Mutational analysis of a nanobody designed against YwnH

The starting design was a nanobody (VHH) modelled against a largely helical surface of the phosphinothricin acetyltransferase YwnH from Pseudomonadota.

Target sequence: MQFTVLPIQEKHIDSFWNAVDSVARERKFLAFLEGPPIASTRSFVLDHIKNNWPQVVALHEEQVIGWCDISPLDRPVFAHVGSLGIGVLAPFRGQGVGEALLSMALQMAREKGLTRIELTVREHNTPAISLYKKYGFVKEGIHKNAVRIDNTYENHIFMALLFE

Starting nanobody sequence: QVQLAESGGGLVQPGGSLRLSCSASGGFDDLRIMGWYRQAPGKQRELVASIFPVTVTITNYADSVKGRFTISRDNVEKRVYLEMNNLKPEDTAVYYCNAFLKGKDYWGQGTQVTVSS

Predicted complex (target, then binder):
Amino acid sequence: MQFTVLPIQEKHIDSFWNAVDSVARERKFLAFLEGPPIASTRSFVLDHIKNNWPQVVALHEEQVIGWCDISPLDRPVFAHVGSLGIGVLAPFRGQGVGEALLSMALQMAREKGLTRIELTVREHNTPAISLYKKYGFVKEGIHKNAVRIDNTYENHIFMALLFE
Amino acid sequence: QVQLAESGGGLVQPGGSLRLSCSASGGFDDLRIMGWYRQAPGKQRELVASIFPVTVTITNYADSVKGRFTISRDNVEKRVYLEMNNLKPEDTAVYYCNAFLKGKDYWGQGTQVTVSS
Repeated sequence: MQFTVLPIQEKHIDSFWNAVDSVARERKFLAFLEGPPIASTRSFVLDHIKNNWPQVVALHEEQVIGWCDISPLDRPVFAHVGSLGIGVLAPFRGQGVGEALLSMALQMAREKGLTRIELTVREHNTPAISLYKKYGFVKEGIHKNAVRIDNTYENHIFMALLFE
Repeated sequence: QVQLAESGGGLVQPGGSLRLSCSASGGFDDLRIMGWYRQAPGKQRELVASIFPVTVTITNYADSVKGRFTISRDNVEKRVYLEMNNLKPEDTAVYYCNAFLKGKDYWGQGTQVTVSS
């Protein structure tokens, strides 16, 4: 299976939204249960491009099949920190897409001068946790009952990667 | 402990070619984010090219070198290469091999590339 990985461009916004919406509707991985309003997604993408924050997409046949973004936190004391989000469409999982996305996003983050990348991940998401550990992310805590879907609770694991 | 060593630098005329080589001791197979940086006199070190050895190899290049430089990795010889073609005076710099492993940068000592008439 062939795919390319590159920084997102404005022309990818609709396909990116569709990918986020698709993964969110699986109700297994993301904090979203459906894609956010398209206008919010457009602003998110344009802000990342303008401010040179990492946002990477994987393309197959000109469609977004996965993404990785690293986003700022809202306070000046966190200017060195990036919050990581990643997703891959179900048919394309287990084929190196997520690793390629993560690798490029982390490269962009260190070129930007970030020194801490953090994320939360559902406790049952063993493939993602294994990928993060391979790249040096370390568990920093468990947010118990952080997710409730259909009256079933699930924990979030909080992980971070510190740059030298 | 990862140690990197570069070779292949030198003096070359504009339009010429060079091939840089980087070897790693102490765990080449674990190095999944590698690249080449360069530093010209009076300037900050900058990324030239990077290679991500995943199921599908991914490469990334600085705009100033796209189409002229090629990064590659040979897992049998345990080396990373930078093939530099159509060299220009502005490519003159010390070139460093880099590996980024679990949040830490590892650098070689550098190899000088000088492009001059």

Residues are numbered sequentially along each chain, not by an antibody scheme. The nanobody's CDR2 lay across the target helix bearing Glu99, Ala100, Ser103, Met104 and Gln107, while CDR1 reached target Lys134 and Tyr135. Framework Tyr37 hydrogen-bonded to target Gln107, Arg110 and Glu111, and CDR3 engaged that arginine and the target's C-terminal Phe163 and Glu164. All structures described here, and all gains, losses and neutral effects, were computed rather than measured.

1. The first trial introduced T55I/D105H into the starting design, where Thr55 rested against target Gln95 and Asp105 formed a salt bridge with target Arg110. The pair was predicted to be severely damaging and was discarded. The variant could not be placed reliably on the target, so its contacts offered no explanation and neither mutation could be singled out.

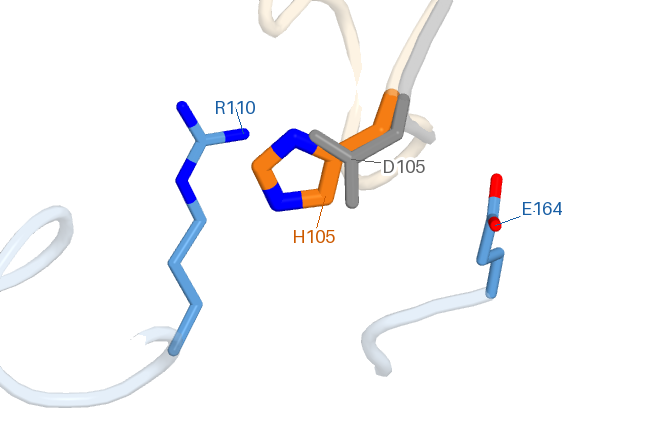
D105H is shown near target Arg110 and Glu164, with the variant laid onto the earlier pose and, as in all close-ups, the old side chain gray, the new one orange and target residues blue. Each close-up shows one of several predicted models, with close polar atoms joined by dashes; some don't hold up in repeat predictions, and the text doesn't count them.

2. I58V shortened a CDR2 isoleucine that touched target Val5. The mutation was predicted to be tolerated without benefit, and the starting design remained the running best. Valine preserved the contact, suggesting that the extra carbon contributed little in this setting.

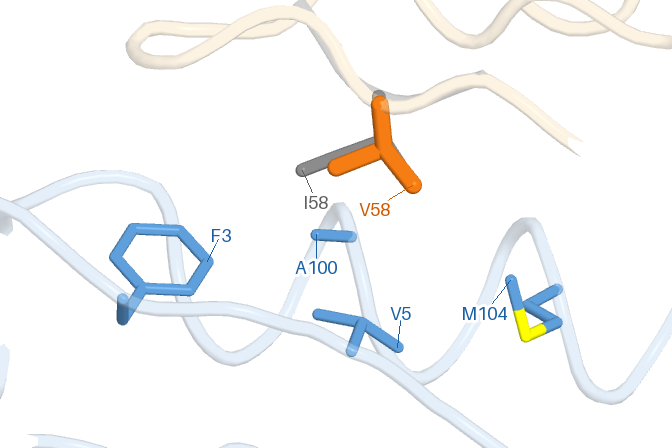
I58V is shown with target Phe3, Val5, Ala100 and Met104.

3. R32H replaced a CDR1 arginine that formed a salt bridge with target Glu99 and lay against target Tyr135 and the like-charged Lys134. Predicted affinity was much lower, and arginine was kept. Histidine made no persistent contact, binder Ile33 lost target Tyr135, and binder Leu47 and Phe52 lost target Gln107. The shorter, mostly neutral ring may have lacked the reach or charge suited to this site.

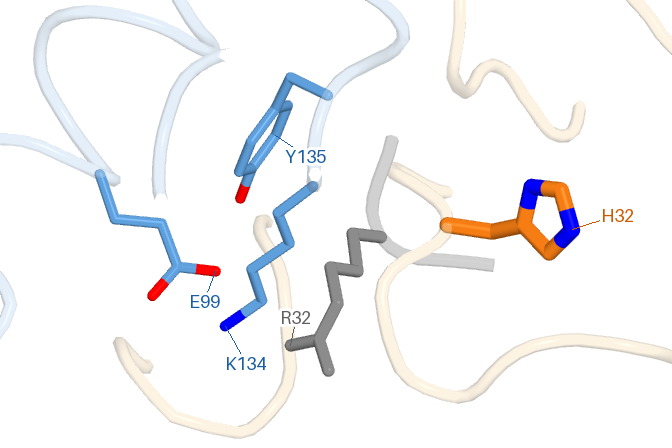
R32H is shown with target Glu99, Lys134 and Tyr135.

4. F52I exchanged a CDR2 aromatic ring that covered target Ser103, Met104 and Gln107 for a branched aliphatic group. The calculation favored the variant, which became the running best. Ile52 retained target Ser103 and Met104, while binder Thr55 gained target Phe3 and Gly96, and binder Ile58 gained Met104. Contacts of binder Ile33 with target Tyr135 and binder Leu47 with target Gln107 lapsed. The smaller side chain probably let the rest of CDR2 settle closer to the target.

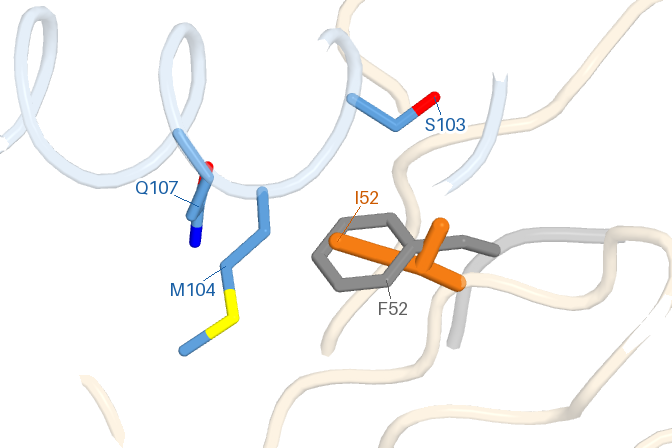
F52I is shown with target Ser103, Met104 and Gln107.

5. I33V trimmed the CDR1 isoleucine that now sat against target Ser103 and Gln107. This was predicted to diminish binding sharply and was not retained. Valine reached only Gln107, suggesting that the full length of isoleucine was needed to fill the space beside Ser103.

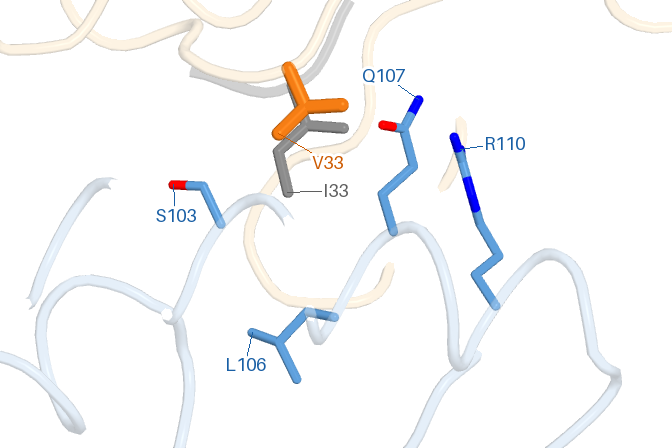
I33V is shown with target Ser103, Leu106, Gln107 and Arg110.

6. R32K/V54T altered two residues near target Glu99. Binder Arg32 formed a salt bridge with it, touched target Tyr135 and lay near target Lys134, while binder Val54 contacted Glu99 and the adjacent Ala100. Predicted affinity was higher, and both mutations were carried forward. Lys32 kept Tyr135 but had neither the salt bridge nor the close approach to Lys134; Thr54 kept both of valine's contacts, and binder Thr55 lost target Gly96. Reduced charge repulsion or a more polar neighbor for Glu99 might have helped, but the two effects were not separated.

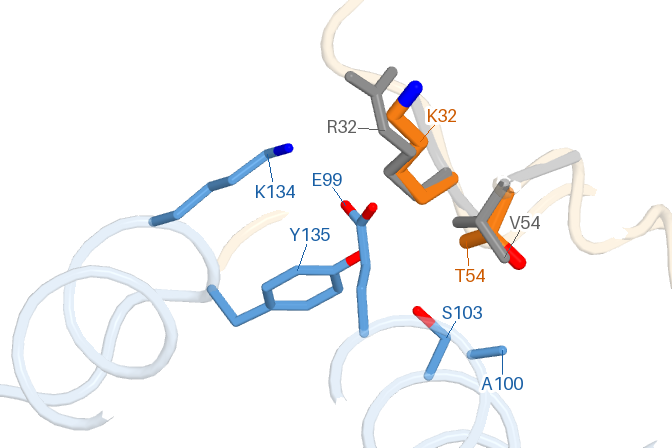
R32K/V54T is shown with target Glu99, Ala100, Ser103, Lys134 and Tyr135.

7. F100L/D105S modified CDR3, where Phe100 lay against target Arg110 and Phe163, and Asp105 formed a salt bridge with the same arginine. The combination was predicted to be advantageous and became the running best. Leu100 kept both contacts, Ser105 hydrogen-bonded to Arg110, and binder Tyr37 and Leu47 gained packing against target Glu111. The smaller pair may have eased the framework toward the helix. Neither mutation could be credited alone, but the salt bridge was evidently dispensable in this combination.

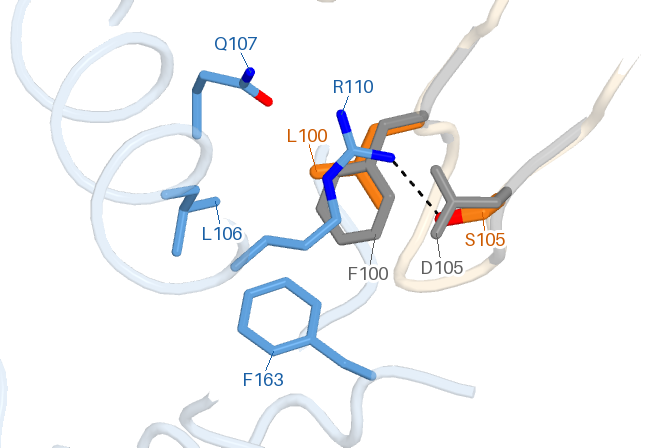
F100L/D105S is shown with target Leu106, Gln107, Arg110 and Phe163.

8. K102A/K104Y removed two CDR3 lysines: Lys102, which lay along target Tyr135 and Gly136, and Lys104, which grazed target Glu164. The calculation strongly disfavored the pair, and both lysines stayed. Tyr104 rested against Glu164, but Ala102 only brushed target Tyr135, Gly136 and Leu161. Weaker packing at binder position 102, or loss of positive charge near the target's acidic terminus, could have been responsible.

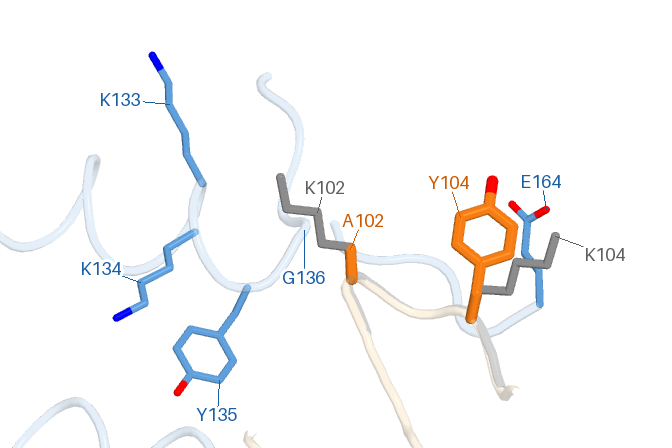
K102A/K104Y is shown with target Lys133, Lys134, Tyr135, Gly136 and Glu164.

9. V56I/G103M enlarged binder Val56, which touched target Phe3, and binder Gly103, whose backbone hydrogen-bonded to that of target Glu164. Predicted affinity was far lower, leaving the running best unchanged. No dependable bound arrangement emerged. A side chain in place of glycine might have obstructed the close backbone approach, although a contribution from V56I could not be excluded.

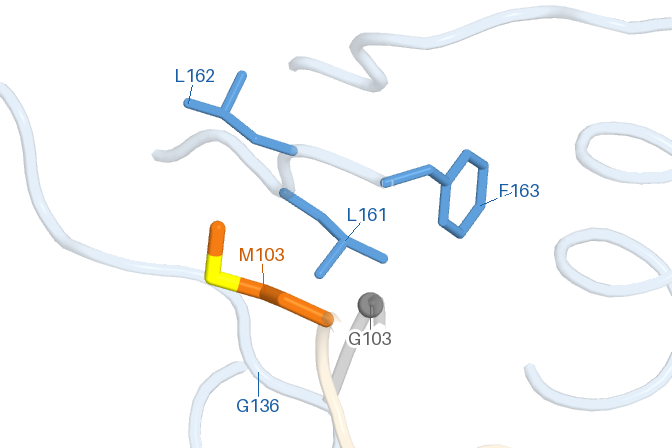
G103M is shown with target Gly136, Leu161, Leu162 and Phe163.

10. T55V substituted a methyl group for the hydroxyl of binder Thr55, then in contact with target Phe3. Predicted affinity was essentially unchanged, and threonine was retained. Valine touched target Gly96 as well as Phe3, suggesting that neither the hydroxyl nor the added contact mattered much.

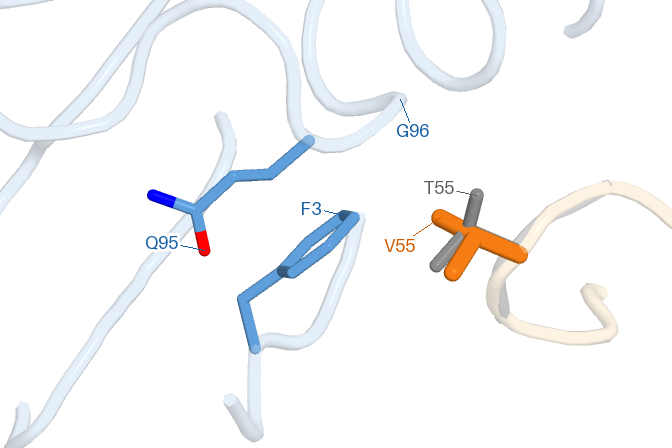
T55V is shown with target Phe3, Gln95 and Gly96.

11. T54Q/I58L changed binder Thr54, which contacted target Glu99 and Ala100, and binder Ile58, which spanned target Val5 and Met104. Together they were predicted to be highly damaging and were dropped. Gln54 found no lasting partner, Leu58 kept only Val5, and binder Lys32 lost target Tyr135. Both mutations removed β-branching, which may have helped CDR2 fit this surface, but their individual effects remained unresolved.

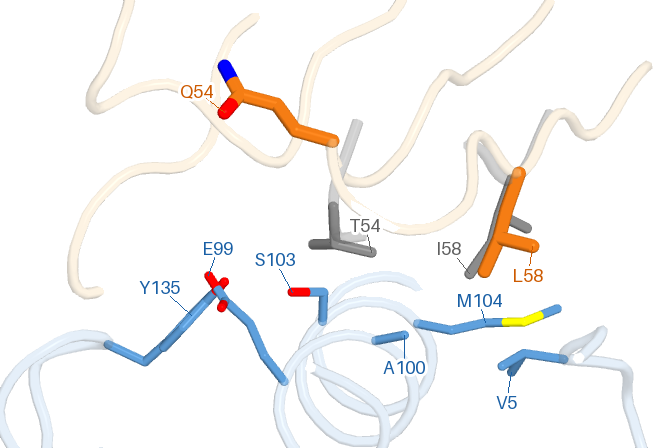
T54Q/I58L is shown with target Val5, Glu99, Ala100, Ser103, Met104 and Tyr135.

12. L100I/G103S altered binder Leu100, which lay against target Arg110 and Phe163, and binder Gly103, the backbone partner of target Glu164. The pair was predicted to diminish binding greatly and was rejected. Its placement was too uncertain for contacts to be assigned. As in trial 9, loss of the glycine was a plausible cause, although it was again accompanied by a second mutation.

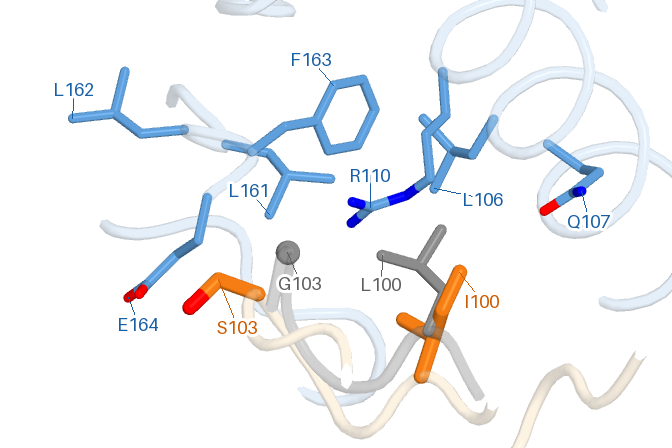
L100I/G103S is shown with target Leu106, Gln107, Arg110 and Leu161 through Glu164.

13. I58V recurred, this time with binder Ile58 touching both target Val5 and Met104. Predicted affinity was lower, so isoleucine stayed. Valine held Met104 but lost Val5. The contrast with trial 2 suggested that the extra carbon became useful once this residue bridged two hydrophobic partners, so that the same mutation had a different cost in a different background.

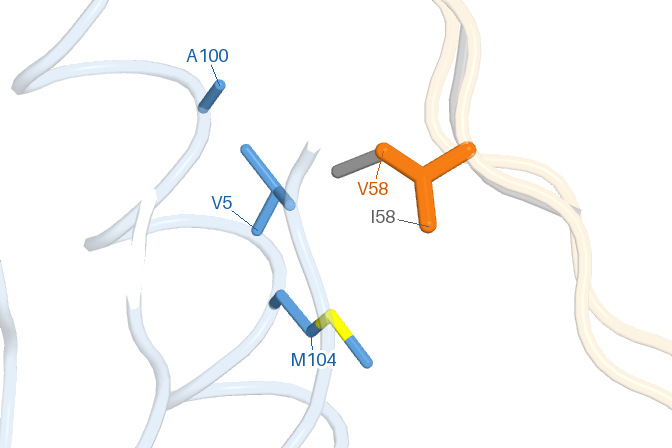
I58V is shown with target Val5, Ala100 and Met104.

14. P53E replaced a CDR2 proline that had no persistent contact with the target. The mutation was predicted to boost binding and entered the running best. Glu53 likewise had no stable partner, and binder Lys32, Thr54 and Thr55 lost their respective contacts with target Tyr135, Ala100 and Phe3. The contacts did not explain the gain; release of proline's backbone constraint was one possibility.

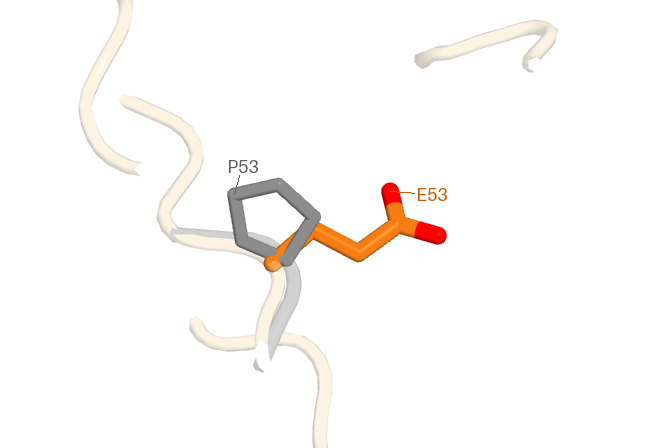
P53E is shown with no target residue near enough to be drawn.

15. I33H placed a polar ring where binder Ile33 met target Ser103 and Gln107. The variant was heavily disfavored by the calculation and set aside. His33 touched Ser103 and hydrogen-bonded to its backbone but lost Gln107. Binder Tyr37 also lost its hydrogen bond to Gln107, and binder Lys104 its contact with target Glu164. Taken with trial 5, this suggested that the position needed to cover both helix residues, and that a new hydrogen bond was no substitute.

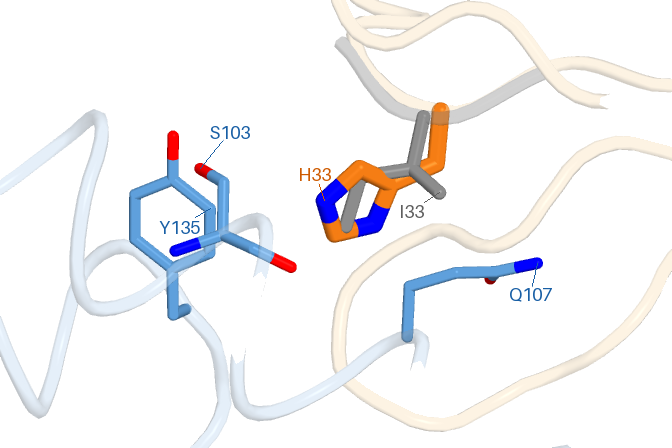
I33H is shown with target Ser103, Gln107 and Tyr135.

16. N98W introduced a bulky indole in place of a CDR3 asparagine that hydrogen-bonded to target Arg110. It was predicted to be damaging, and asparagine was kept. Trp98 lay against target Gln107 and Arg110 without that bond, and Gln107 switched its hydrogen bond from binder Tyr37 to binder Ser50. The added packing apparently did not repay the disruption of this polar network.

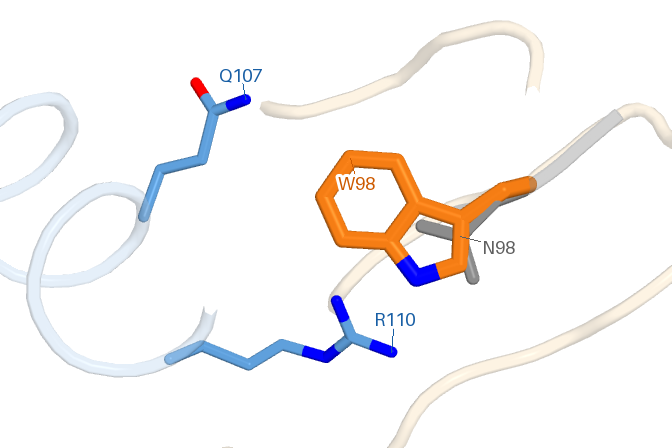
N98W is shown with target Gln107 and Arg110.

17. I58M/L100G changed binder Ile58, which bridged target Val5 and Met104, and binder Leu100, which rested on target Arg110 and Phe163. Predicted affinity was lower, and neither mutation was adopted. Met58 kept both partners and added target Ala100, while binder Ile52 gained target Gln107. Gly100, however, lost Phe163 and only skimmed Arg110, which also lost its hydrogen bond with binder Tyr37. The losses around the arginine probably outweighed the added CDR2 contacts, though the mutations were not tested apart.

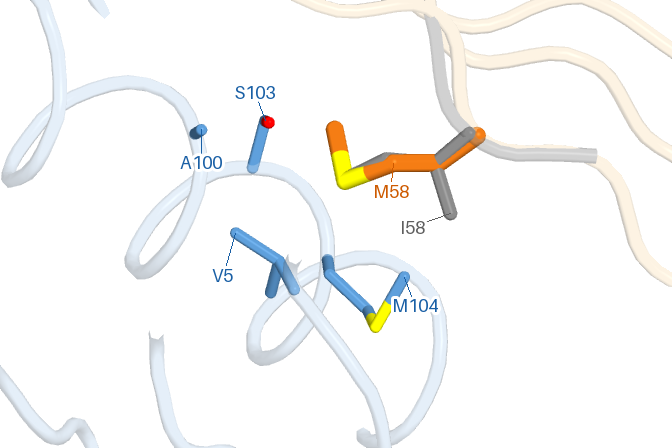
I58M is shown with target Val5, Ala100, Ser103 and Met104.

The best design overall was that of trial 14, carrying R32K/F52I/P53E/V54T/F100L/D105S. Its predicted affinity was much higher than that of the starting design, and its interface was modelled with confidence.

Final nanobody sequence: QVQLAESGGGLVQPGGSLRLSCSASGGFDDLKIMGWYRQAPGKQRELVASIIETTVTITNYADSVKGRFTISRDNVEKRVYLEMNNLKPEDTAVYYCNALLKGKSYWGQGTQVTVSS

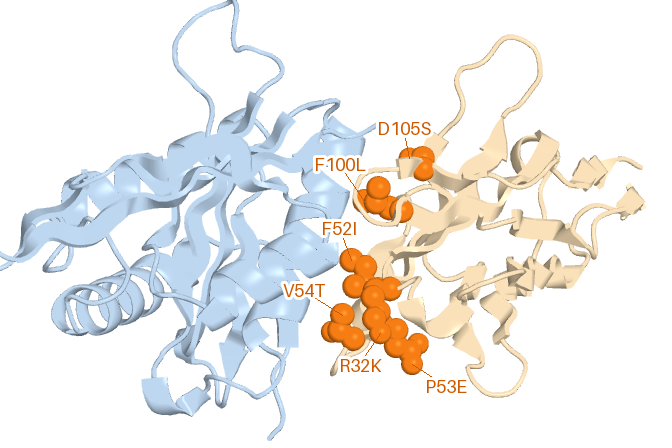
The whole final complex is shown with the target pale blue, the binder pale orange and the side chains that differ from the start as orange spheres.

For this target, the predictions favored a binder that surrounded target Arg110 with hydrogen bonds and moderate hydrophobic bulk. Binder Tyr37, Asn98 and Ser105 supplied the bonds, with Tyr37 also engaging target Gln107 and Glu111, while binder Leu100 covered the arginine and target Phe163. Along the helix, isoleucine was preferred at binder position 33 (against target Ser103 and Gln107), position 52 (against target Ser103 and Met104) and position 58 (between target Val5 and Met104). Glutamate was favored over proline at binder position 53 despite making no lasting contact, and position 55 accepted threonine or valine.

On the less direct evidence of paired mutations, the calculations also favored binder Lys32 with a compact Thr54, and a Lys102–Gly103–Lys104 segment whose glycine bonded to the backbone of target Glu164. They argued against histidine at binder positions 32 and 33, shortening Ile33 or a bridging Ile58, large aromatic groups at positions 52 and 98, and combinations that removed the side chain at position 100 or added one at position 103.